Scientist: The target is methionine--tRNA ligase, with this sequence: MANKEIIEISEFAKLDLRIGKIENAERIKGSKKLIKLDVDVGNEMRQMVAGIAEDYNPEDLIGELIPVLTNLKPVKLMGVESQGMILAVEVNGKPILLHPDREAPAGSRIR

The starting design is an 88-residue helical minibinder: SEEEEYREEFREDLKDAARDAKAYFEGGDEESLISFIQLFFTLTSLMPLEILVKLLREEMEKAFEGSEAAEPVEELLEKLIEIARANQ

Modelled complex:
């Protein structure tokens, strides 16, 4: 198992990590694995695509708070643009979502 | 099979990745290199790495058939695989 290099704090500071609130979620047509999320990141809404459809139902996601990386270059998956990335735990190839242990406003910074 | 499910679902994304790699290695399009790398790492979050590597190599072999760029592209892929394994 390869170890990652030690980084300086300035490299971490490049990441714009925030708490986002899922305002809408729907399965992507033709996909068994992808959910499209509309995420409130405090000053704007972001569309994000996440590979959580086999483990989560979209209706259960509405209103959930999740950690997001907001300054990632967009990518398209199955023709749908993703404007950031949610952070999750991976156990045996399956995602487990993360939530703050208490309420936090959408857009709150993660440091 | 699980592999066939991933192949079917992400077929167009895998082709896009191979096309981006080809545009870079044959045409020098640096924006395509950036796109290829980002799509590779995005896909590592959506399927097991060993499946991704196998499926991506299949598409890259088709895209680079007869090309002198096959060796440089494999060298890049090996570096990306090493980085991806460190993320597991």
């Amino acid at each position: 198992m390869a170890n990652k290099e030690i980084i300086e704090i300035s490299e971490f500071a490049k990441l714009d990590l925030r708490i986002g609130k899922i305002e809408n979620a729907e399965r992507i047509k033709g996909s068994k694995k992808l959910i499209k999320l509309d995420v409130d990141v405090g000053n704007e809404m972001r569309q994000m695509v996440a590979g959580i459809a086999e483990d989560y139902n979209p209706e259960d996601l509405i209103g959930e708070l999740i950690p997001v990386l907001t300054n990632l270059k967009p990518v398209k998956l199955m023709g749908v643009e993703s404007q950031g990335m949610i952070l999750a735990v991976e156990v045996n190839g399956k995602p487990i979502l993360l939530h703050p242990d208490r309420e936090a406003p959408a857009g709150s910074r993660i440091r | 099979s699980e592999e066939e499910e991933y192949r079917e679902e992400f077929r167009e994304d895998l082709k896009d990745a191979a096309r981006d790699a080809k545009a870079y290695f044959e045409g020098g399009d640096e924006e395509s290199l950036i796109s290829f790398i980002q799509l590779f790492f995005t896909l590592t979050s959506l399927m097991p790495l060993e499946i991704l590597v196998k499926l991506l190599r299949e598409e890259m072999e088709k895209a680079f058939e007869g090309s002198e760029a096959a060796e440089p592209v494999e060298e890049l892929l090996e570096k990306l695989i090493e980085i991806a394994r460190a993320n597991q």

How does it sit on the target?

Colleague: All the structures and binding outcomes here are computed predictions, not measurements. The binder's first helix lies against a lysine-rich target loop. Binder E5 forms a salt bridge with target K33, Y6 rests against that lysine, and F10 touches target K33 and L34. Binder E9 hydrogen-bonds to target S31 and the backbone of K32 and K33, while binder D13 touches target L77 and hydrogen-bonds to the backbone of M78.

On the second helix, I34, Q38, T42 and L46 together cover target K73, V75, L77 and L34. On the fourth, A86 and N87 reach target A2 and K4.

Scientist: What does E5->M + E9->D + Q38->T do?

Colleague: Predicted binding is greatly reduced, with no reliable placement on the target. Methionine cannot form the salt bridge to target K33, and the shorter aspartate and threonine may fall short of their hydrogen-bond partners, though the three effects can't be separated.

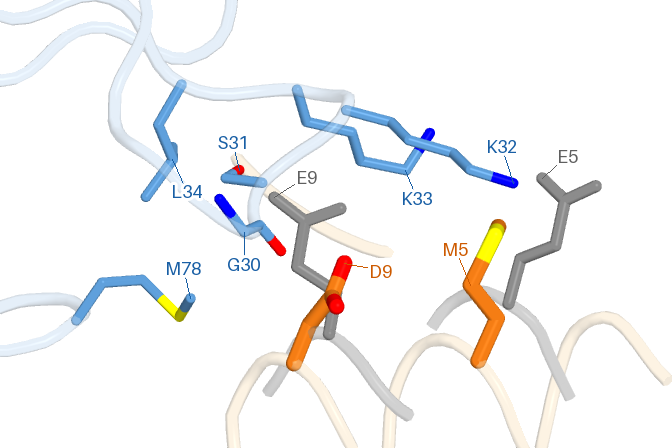
E9->D and E5->M near target S31, K32 and K33, with old side chains gray, new ones orange and target residues blue. In every panel, a dashed line is a polar contact in that particular model; the text counts only contacts that most of the models share.

Scientist: And F10->V + D13->Y?

Colleague: This variant is a much poorer predicted binder, and its position is uncertain. Valine offers target K33 and L34 less surface, and bulky tyrosine probably cannot reproduce aspartate's bond to the target M78 backbone.

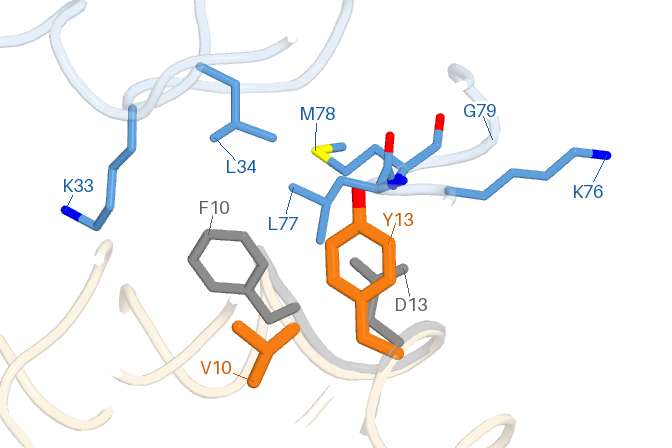
D13->Y and F10->V, overlaid on the earlier pose, near target K33, L34, L77 and M78.

Scientist: How about Y6->N + Q38->W + T42->W?

Colleague: The predicted effect is strongly negative, and no dependable complex emerges. The tyrosine ring against target K33 is gone, and two tryptophans may crowd the target strand carrying V75 and L77.

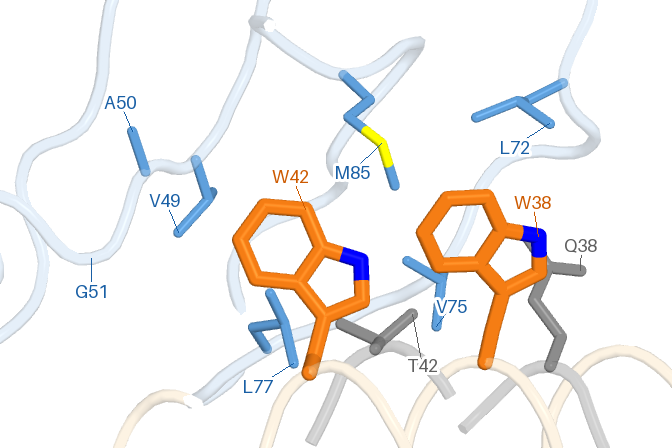
T42->W and Q38->W near target V75, L77 and M85.

Scientist: What about F10->G alone?

Colleague: It is expected to hurt badly, leaving no clear binding arrangement. Glycine removes the side chain that meets target K33 and L34 and also tends to loosen helices, so either could be responsible.

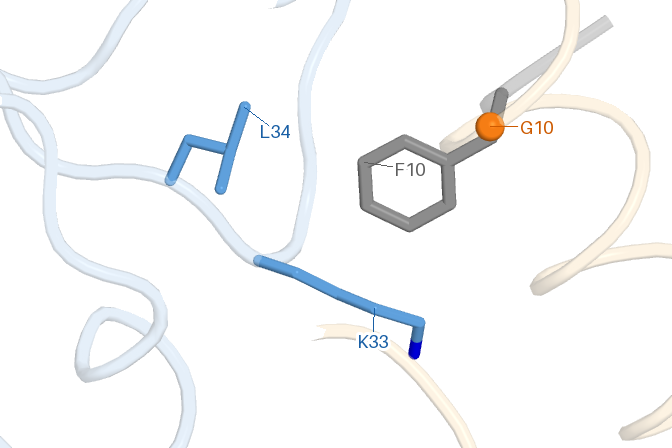
F10->G, overlaid on the earlier pose, beside target K33 and L34.

Scientist: And Y6->F + E9->N + F10->I?

Colleague: Predicted binding is sharply reduced, and the new contacts can't be trusted. All three original residues touch target K33. Losing glutamate's charge and reach at that loop is one plausible cause, and losing the ring at binder position 10 is another.

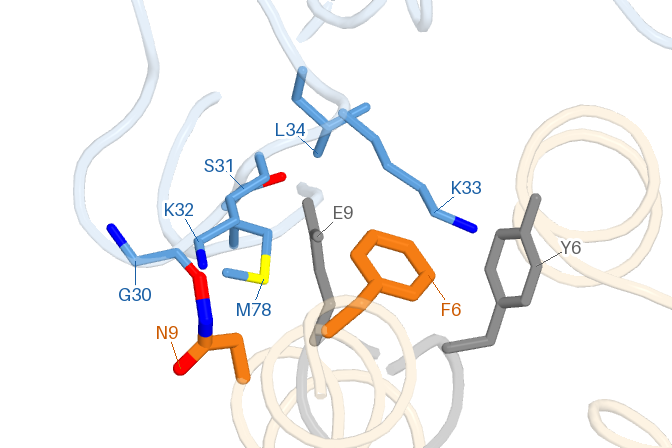
E9->N and Y6->F near target S31, K32 and K33.

Scientist: What happens with E9->K + D13->H?

Colleague: The predicted effect is very negative, with no settled pose. Both carboxylates that bond to target backbone disappear, and the new lysine may be repelled by target K32 and K33.

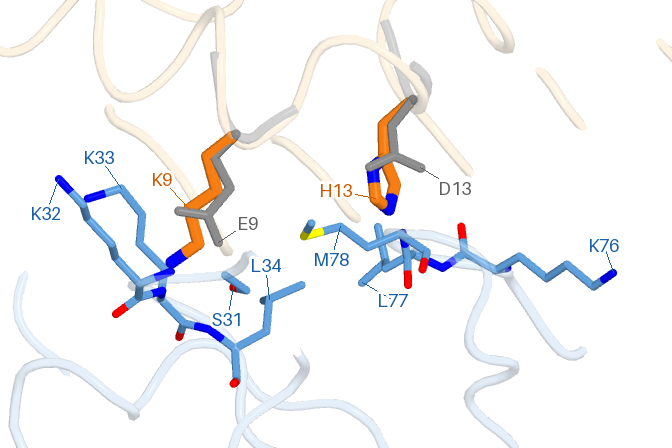
E9->K and D13->H, overlaid on the earlier pose, near target K32, K33 and M78.

Scientist: How does L39->Y + L46->K + A86->D fare?

Colleague: It is a far poorer predicted binder and can't be placed with confidence. Binder L46 lies against target L34 and L77, a greasy patch likely to disfavor lysine. But binder L39 grazes the target strand and A86 touches target A2, so those mutations may contribute.

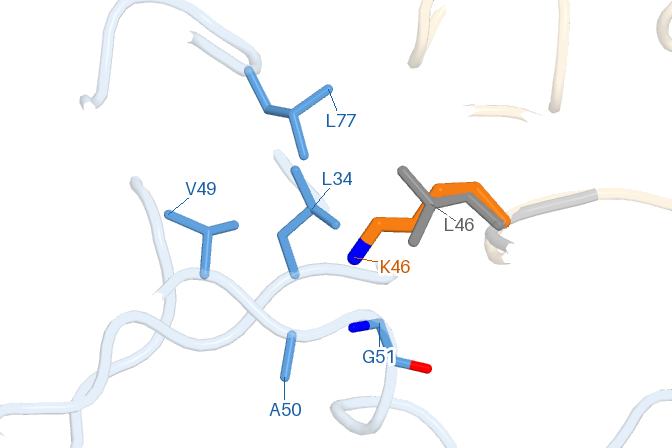
L46->K, overlaid on the earlier pose, near target L34 and L77.

Scientist: What about S45->L?

Colleague: Predicted binding is improved. The serine, on the second helix, has no lasting target contact, whereas leucine just brushes target M85. A nonpolar side chain plausibly suits that methionine, and leucine also favors a helix more than serine does. This variant becomes the working design.

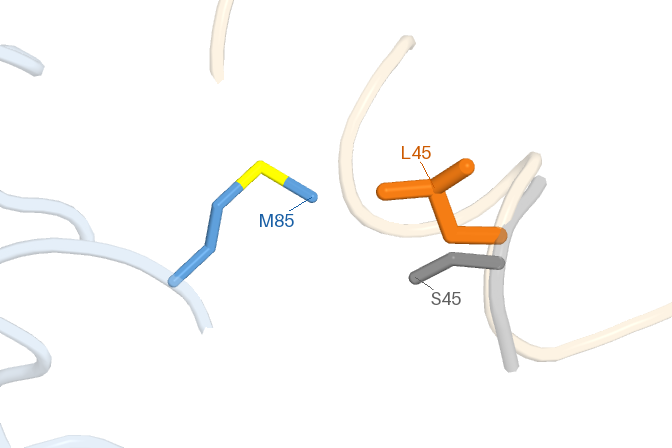
S45->L beside target M85.

Scientist: And Q38->N + E75->A on top of that?

Colleague: It is a much better predicted binder and takes over as the working design. Asparagine still leans on target K73, but the backbone hydrogen bond moves from target K73 to P74. Binder L45 now sits against target M85, while binder L46 loses its packing with target L34, as does binder N87 with target K4. The shorter amide may let the helix settle differently. Binder position 75, on the fourth helix, has no steady contact either way, yet its share can't be excluded.

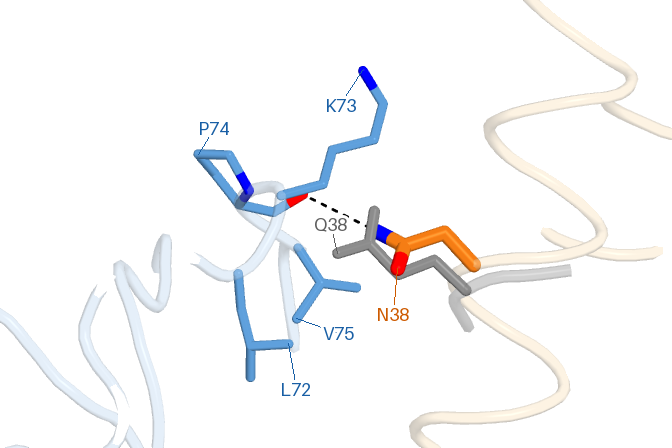
Q38->N near target K73, P74 and V75.

Scientist: What does E5->Y + F10->L + D13->N do?

Colleague: Predicted binding is heavily reduced, with no credible pose. The variant gives up the salt bridge to target K33, the ring against target L34 and the charge facing the target M78 backbone, any of which could matter.

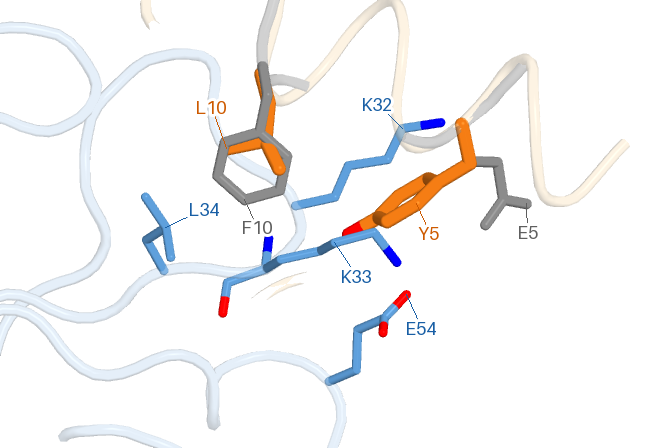
E5->Y and F10->L, overlaid on the earlier pose, near target K33, L34 and E54.

Scientist: And D13->E?

Colleague: The predicted effect is strongly negative. Glutamate keeps the contacts with target L77 and M78, but binder I34 leaves target K73, and binder N38 loses its bond to target P74. The extra methylene may nudge the second helix out of place.

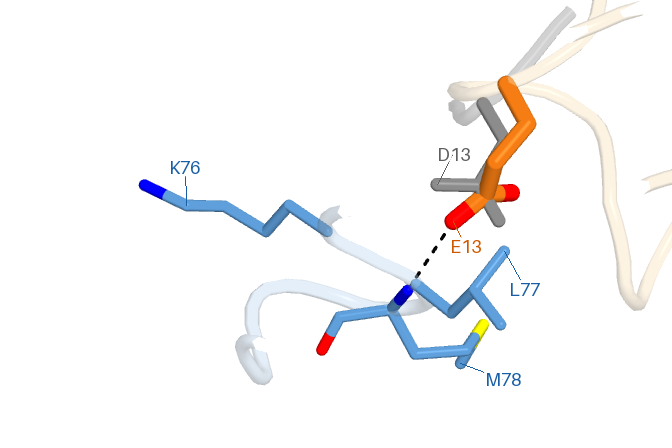
D13->E beside target K76, L77 and M78.

Scientist: How about F10->M?

Colleague: It is a much poorer predicted binder. Methionine still meets target L34, and binder L46 even regains that contact, so the contacts don't explain the drop. Perhaps a rigid, flat ring fits better than a flexible chain.

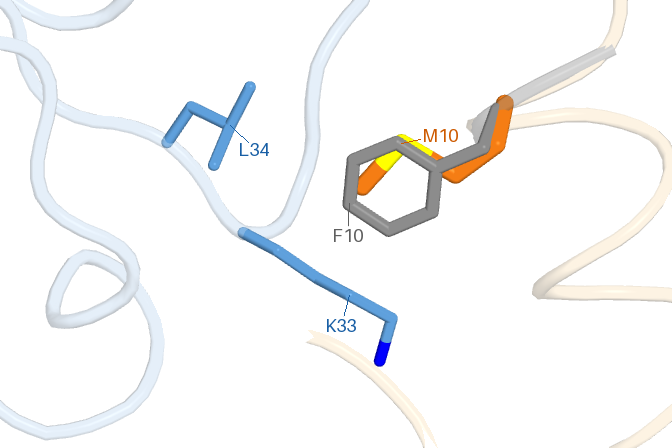
F10->M beside target K33 and L34.

Scientist: What of Y6->V + D13->N + L43->Q?

Colleague: Together they are expected to hurt greatly, and the placement becomes uncertain. Valine has less reach toward target K33, neutral asparagine may bond less well to the target M78 backbone, and glutamine puts a polar group where leucine skims target L77.

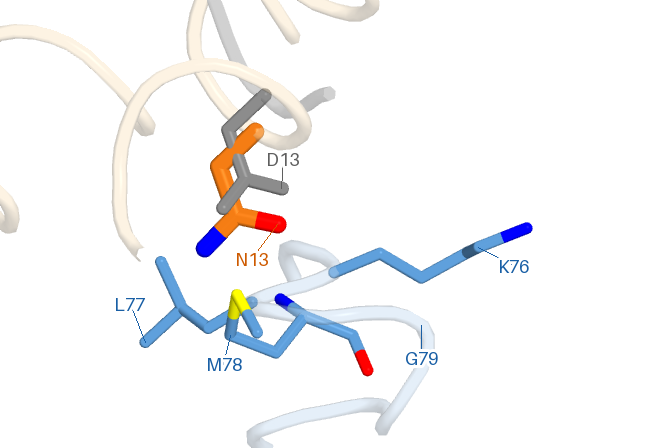
D13->N near target K76, L77 and M78.

Scientist: And R19->Q + I37->K + K54->D?

Colleague: The predicted effect is positive, making this the working design. These positions, on the first, second and third helices respectively, have no steady target contact before or after, so contacts offer no explanation. The more negative net charge might suit a lysine-rich site, but no single mutation can be credited.

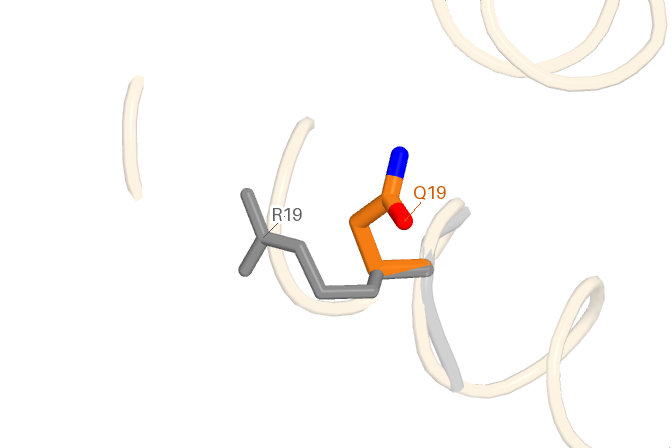
R19->Q, with no target residue near enough to draw.

Scientist: What happens with D13->R + L39->K?

Colleague: Predicted binding is severely reduced, and no trustworthy arrangement remains. Arginine's side chain cannot accept a hydrogen bond from the target M78 backbone as aspartate can, and two new positive charges near target K76 may be unfavorable.

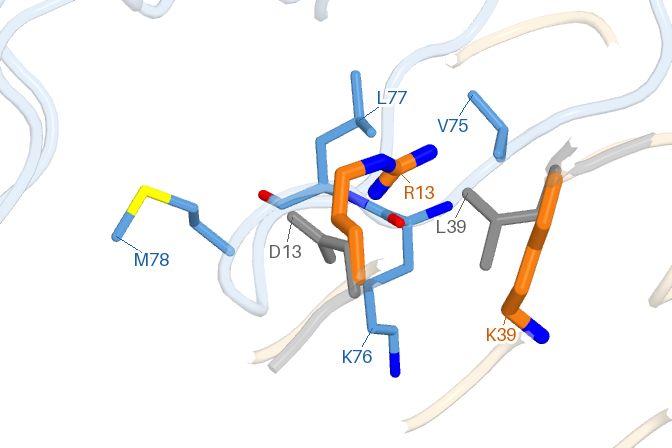
D13->R and L39->K, overlaid on the earlier pose, near target V75, K76, L77 and M78.

Scientist: How does D13->E fare in this working design?

Colleague: It is expected to hurt again, though less than before. The contacts with target L77 and M78 persist, and this time none is lost elsewhere. Displacing the second helix therefore can't be the whole explanation, and aspartate's length may simply give better geometry.

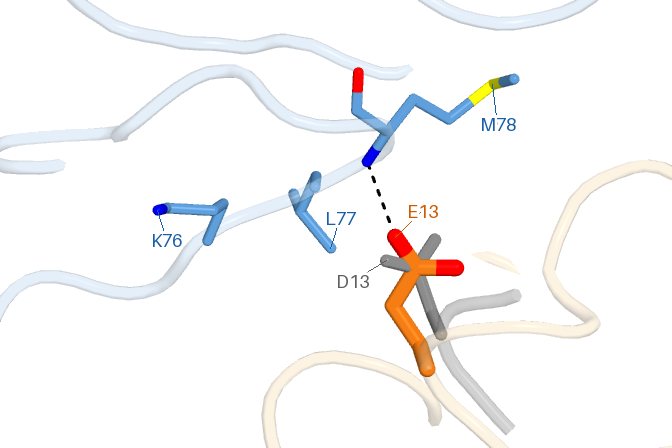
D13->E next to target K76, L77 and M78.

Scientist: And N38->Q + L52->F?

Colleague: Predicted binding is essentially unchanged, so the working design stays. Glutamine bonds to the backbone of target K73 instead of P74 and also touches target V75. Binder L46 regains target L34, while binder E5 loses its salt bridge. Position 52, on the binder's third helix, makes no lasting target contact as either leucine or phenylalanine. The gains and losses may cancel, and the result cautions against crediting asparagine alone for the earlier improvement.

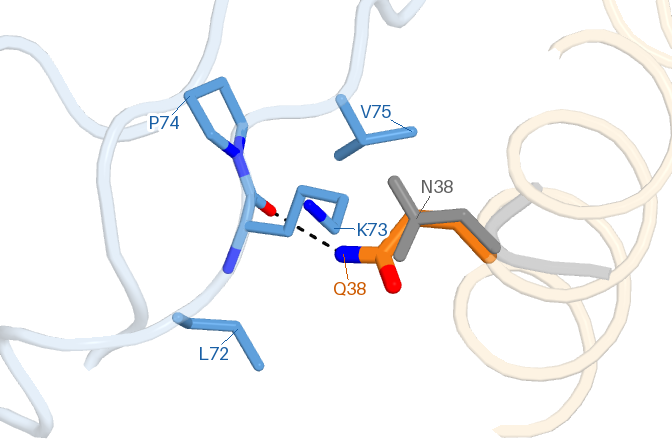
N38->Q near target K73, P74 and V75.

Scientist: What does F10->K do?

Colleague: Predicted binding is greatly reduced, with no convincing placement. A charged, flexible lysine is probably a poor substitute for the ring against target L34, and it may also be repelled by target K33.

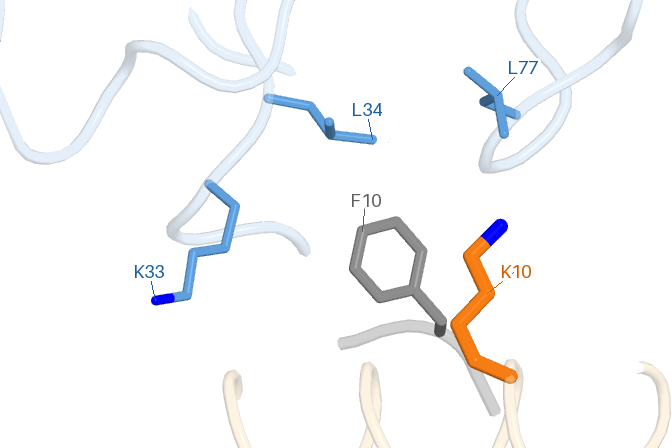
F10->K near target K33, L34 and L77.

Scientist: What about N38->R + L45->F?

Colleague: This variant is a poorer predicted binder, so the working design stays. Arginine lies against target K73 and V75 without the bond to P74, and binder I34 loses target K73. Phenylalanine meets target M85, as leucine does. The missing hydrogen bond or a positive charge beside the lysine may be the cost, although the bulkier ring could contribute.

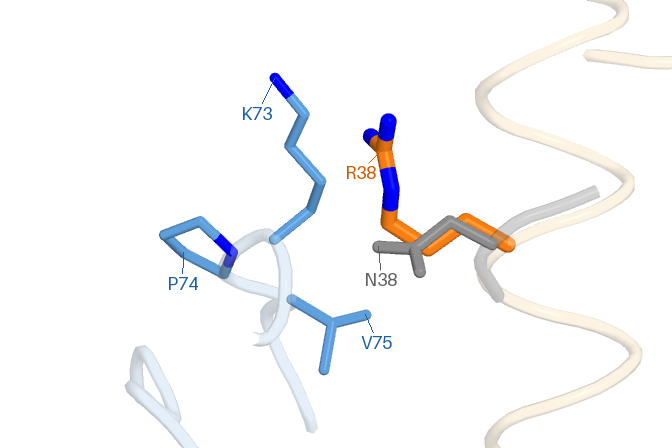
N38->R near target K73, P74 and V75.

Scientist: Which design comes out best?

Colleague: The best overall carries R19->Q + I37->K + Q38->N + S45->L + K54->D + E75->A. It is a far better predicted binder than the start, with a confidently modelled interface. Its sequence is: SEEEEYREEFREDLKDAAQDAKAYFEGGDEESLISFKNLFFTLTLLMPLEILVDLLREEMEKAFEGSEAAEPVEALLEKLIEIARANQ

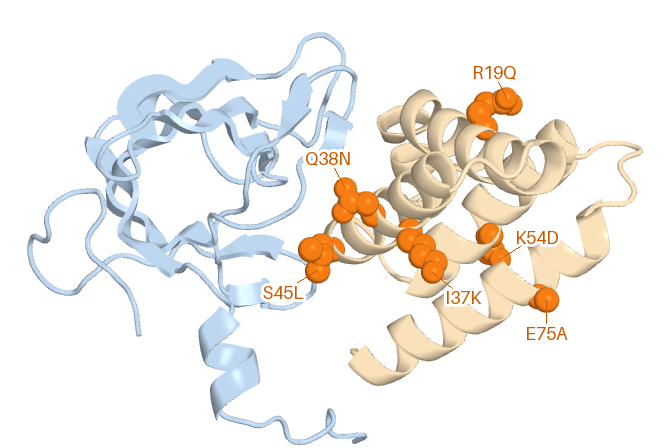
The final complex, with the target pale blue, the binder pale orange and side chains that differ from the start as orange spheres.

Scientist: So what does this target want from a binder?

Colleague: The predictions favor acidic side chains on the binder's first helix: E5 pairing with target K33, E9 bonding to the target loop from S31 to K33, and a short D13 at the target M78 backbone. They also favor keeping binder Y6 against target K33 and F10 against target L34. Single mutations support F10 and D13 directly, while the evidence for the others comes from combinations.

On the second helix, they favor an amide at position 38 that reaches target backbone, I34 against target K73, and T42, L45 and L46 covering the nonpolar target residues V75, L77 and M85. They argue against replacing the ring at binder position 10 or lengthening position 13 and, more tentatively, against tryptophans at 38 and 42 or positive charges at 9, 13, 38, 39 and 46.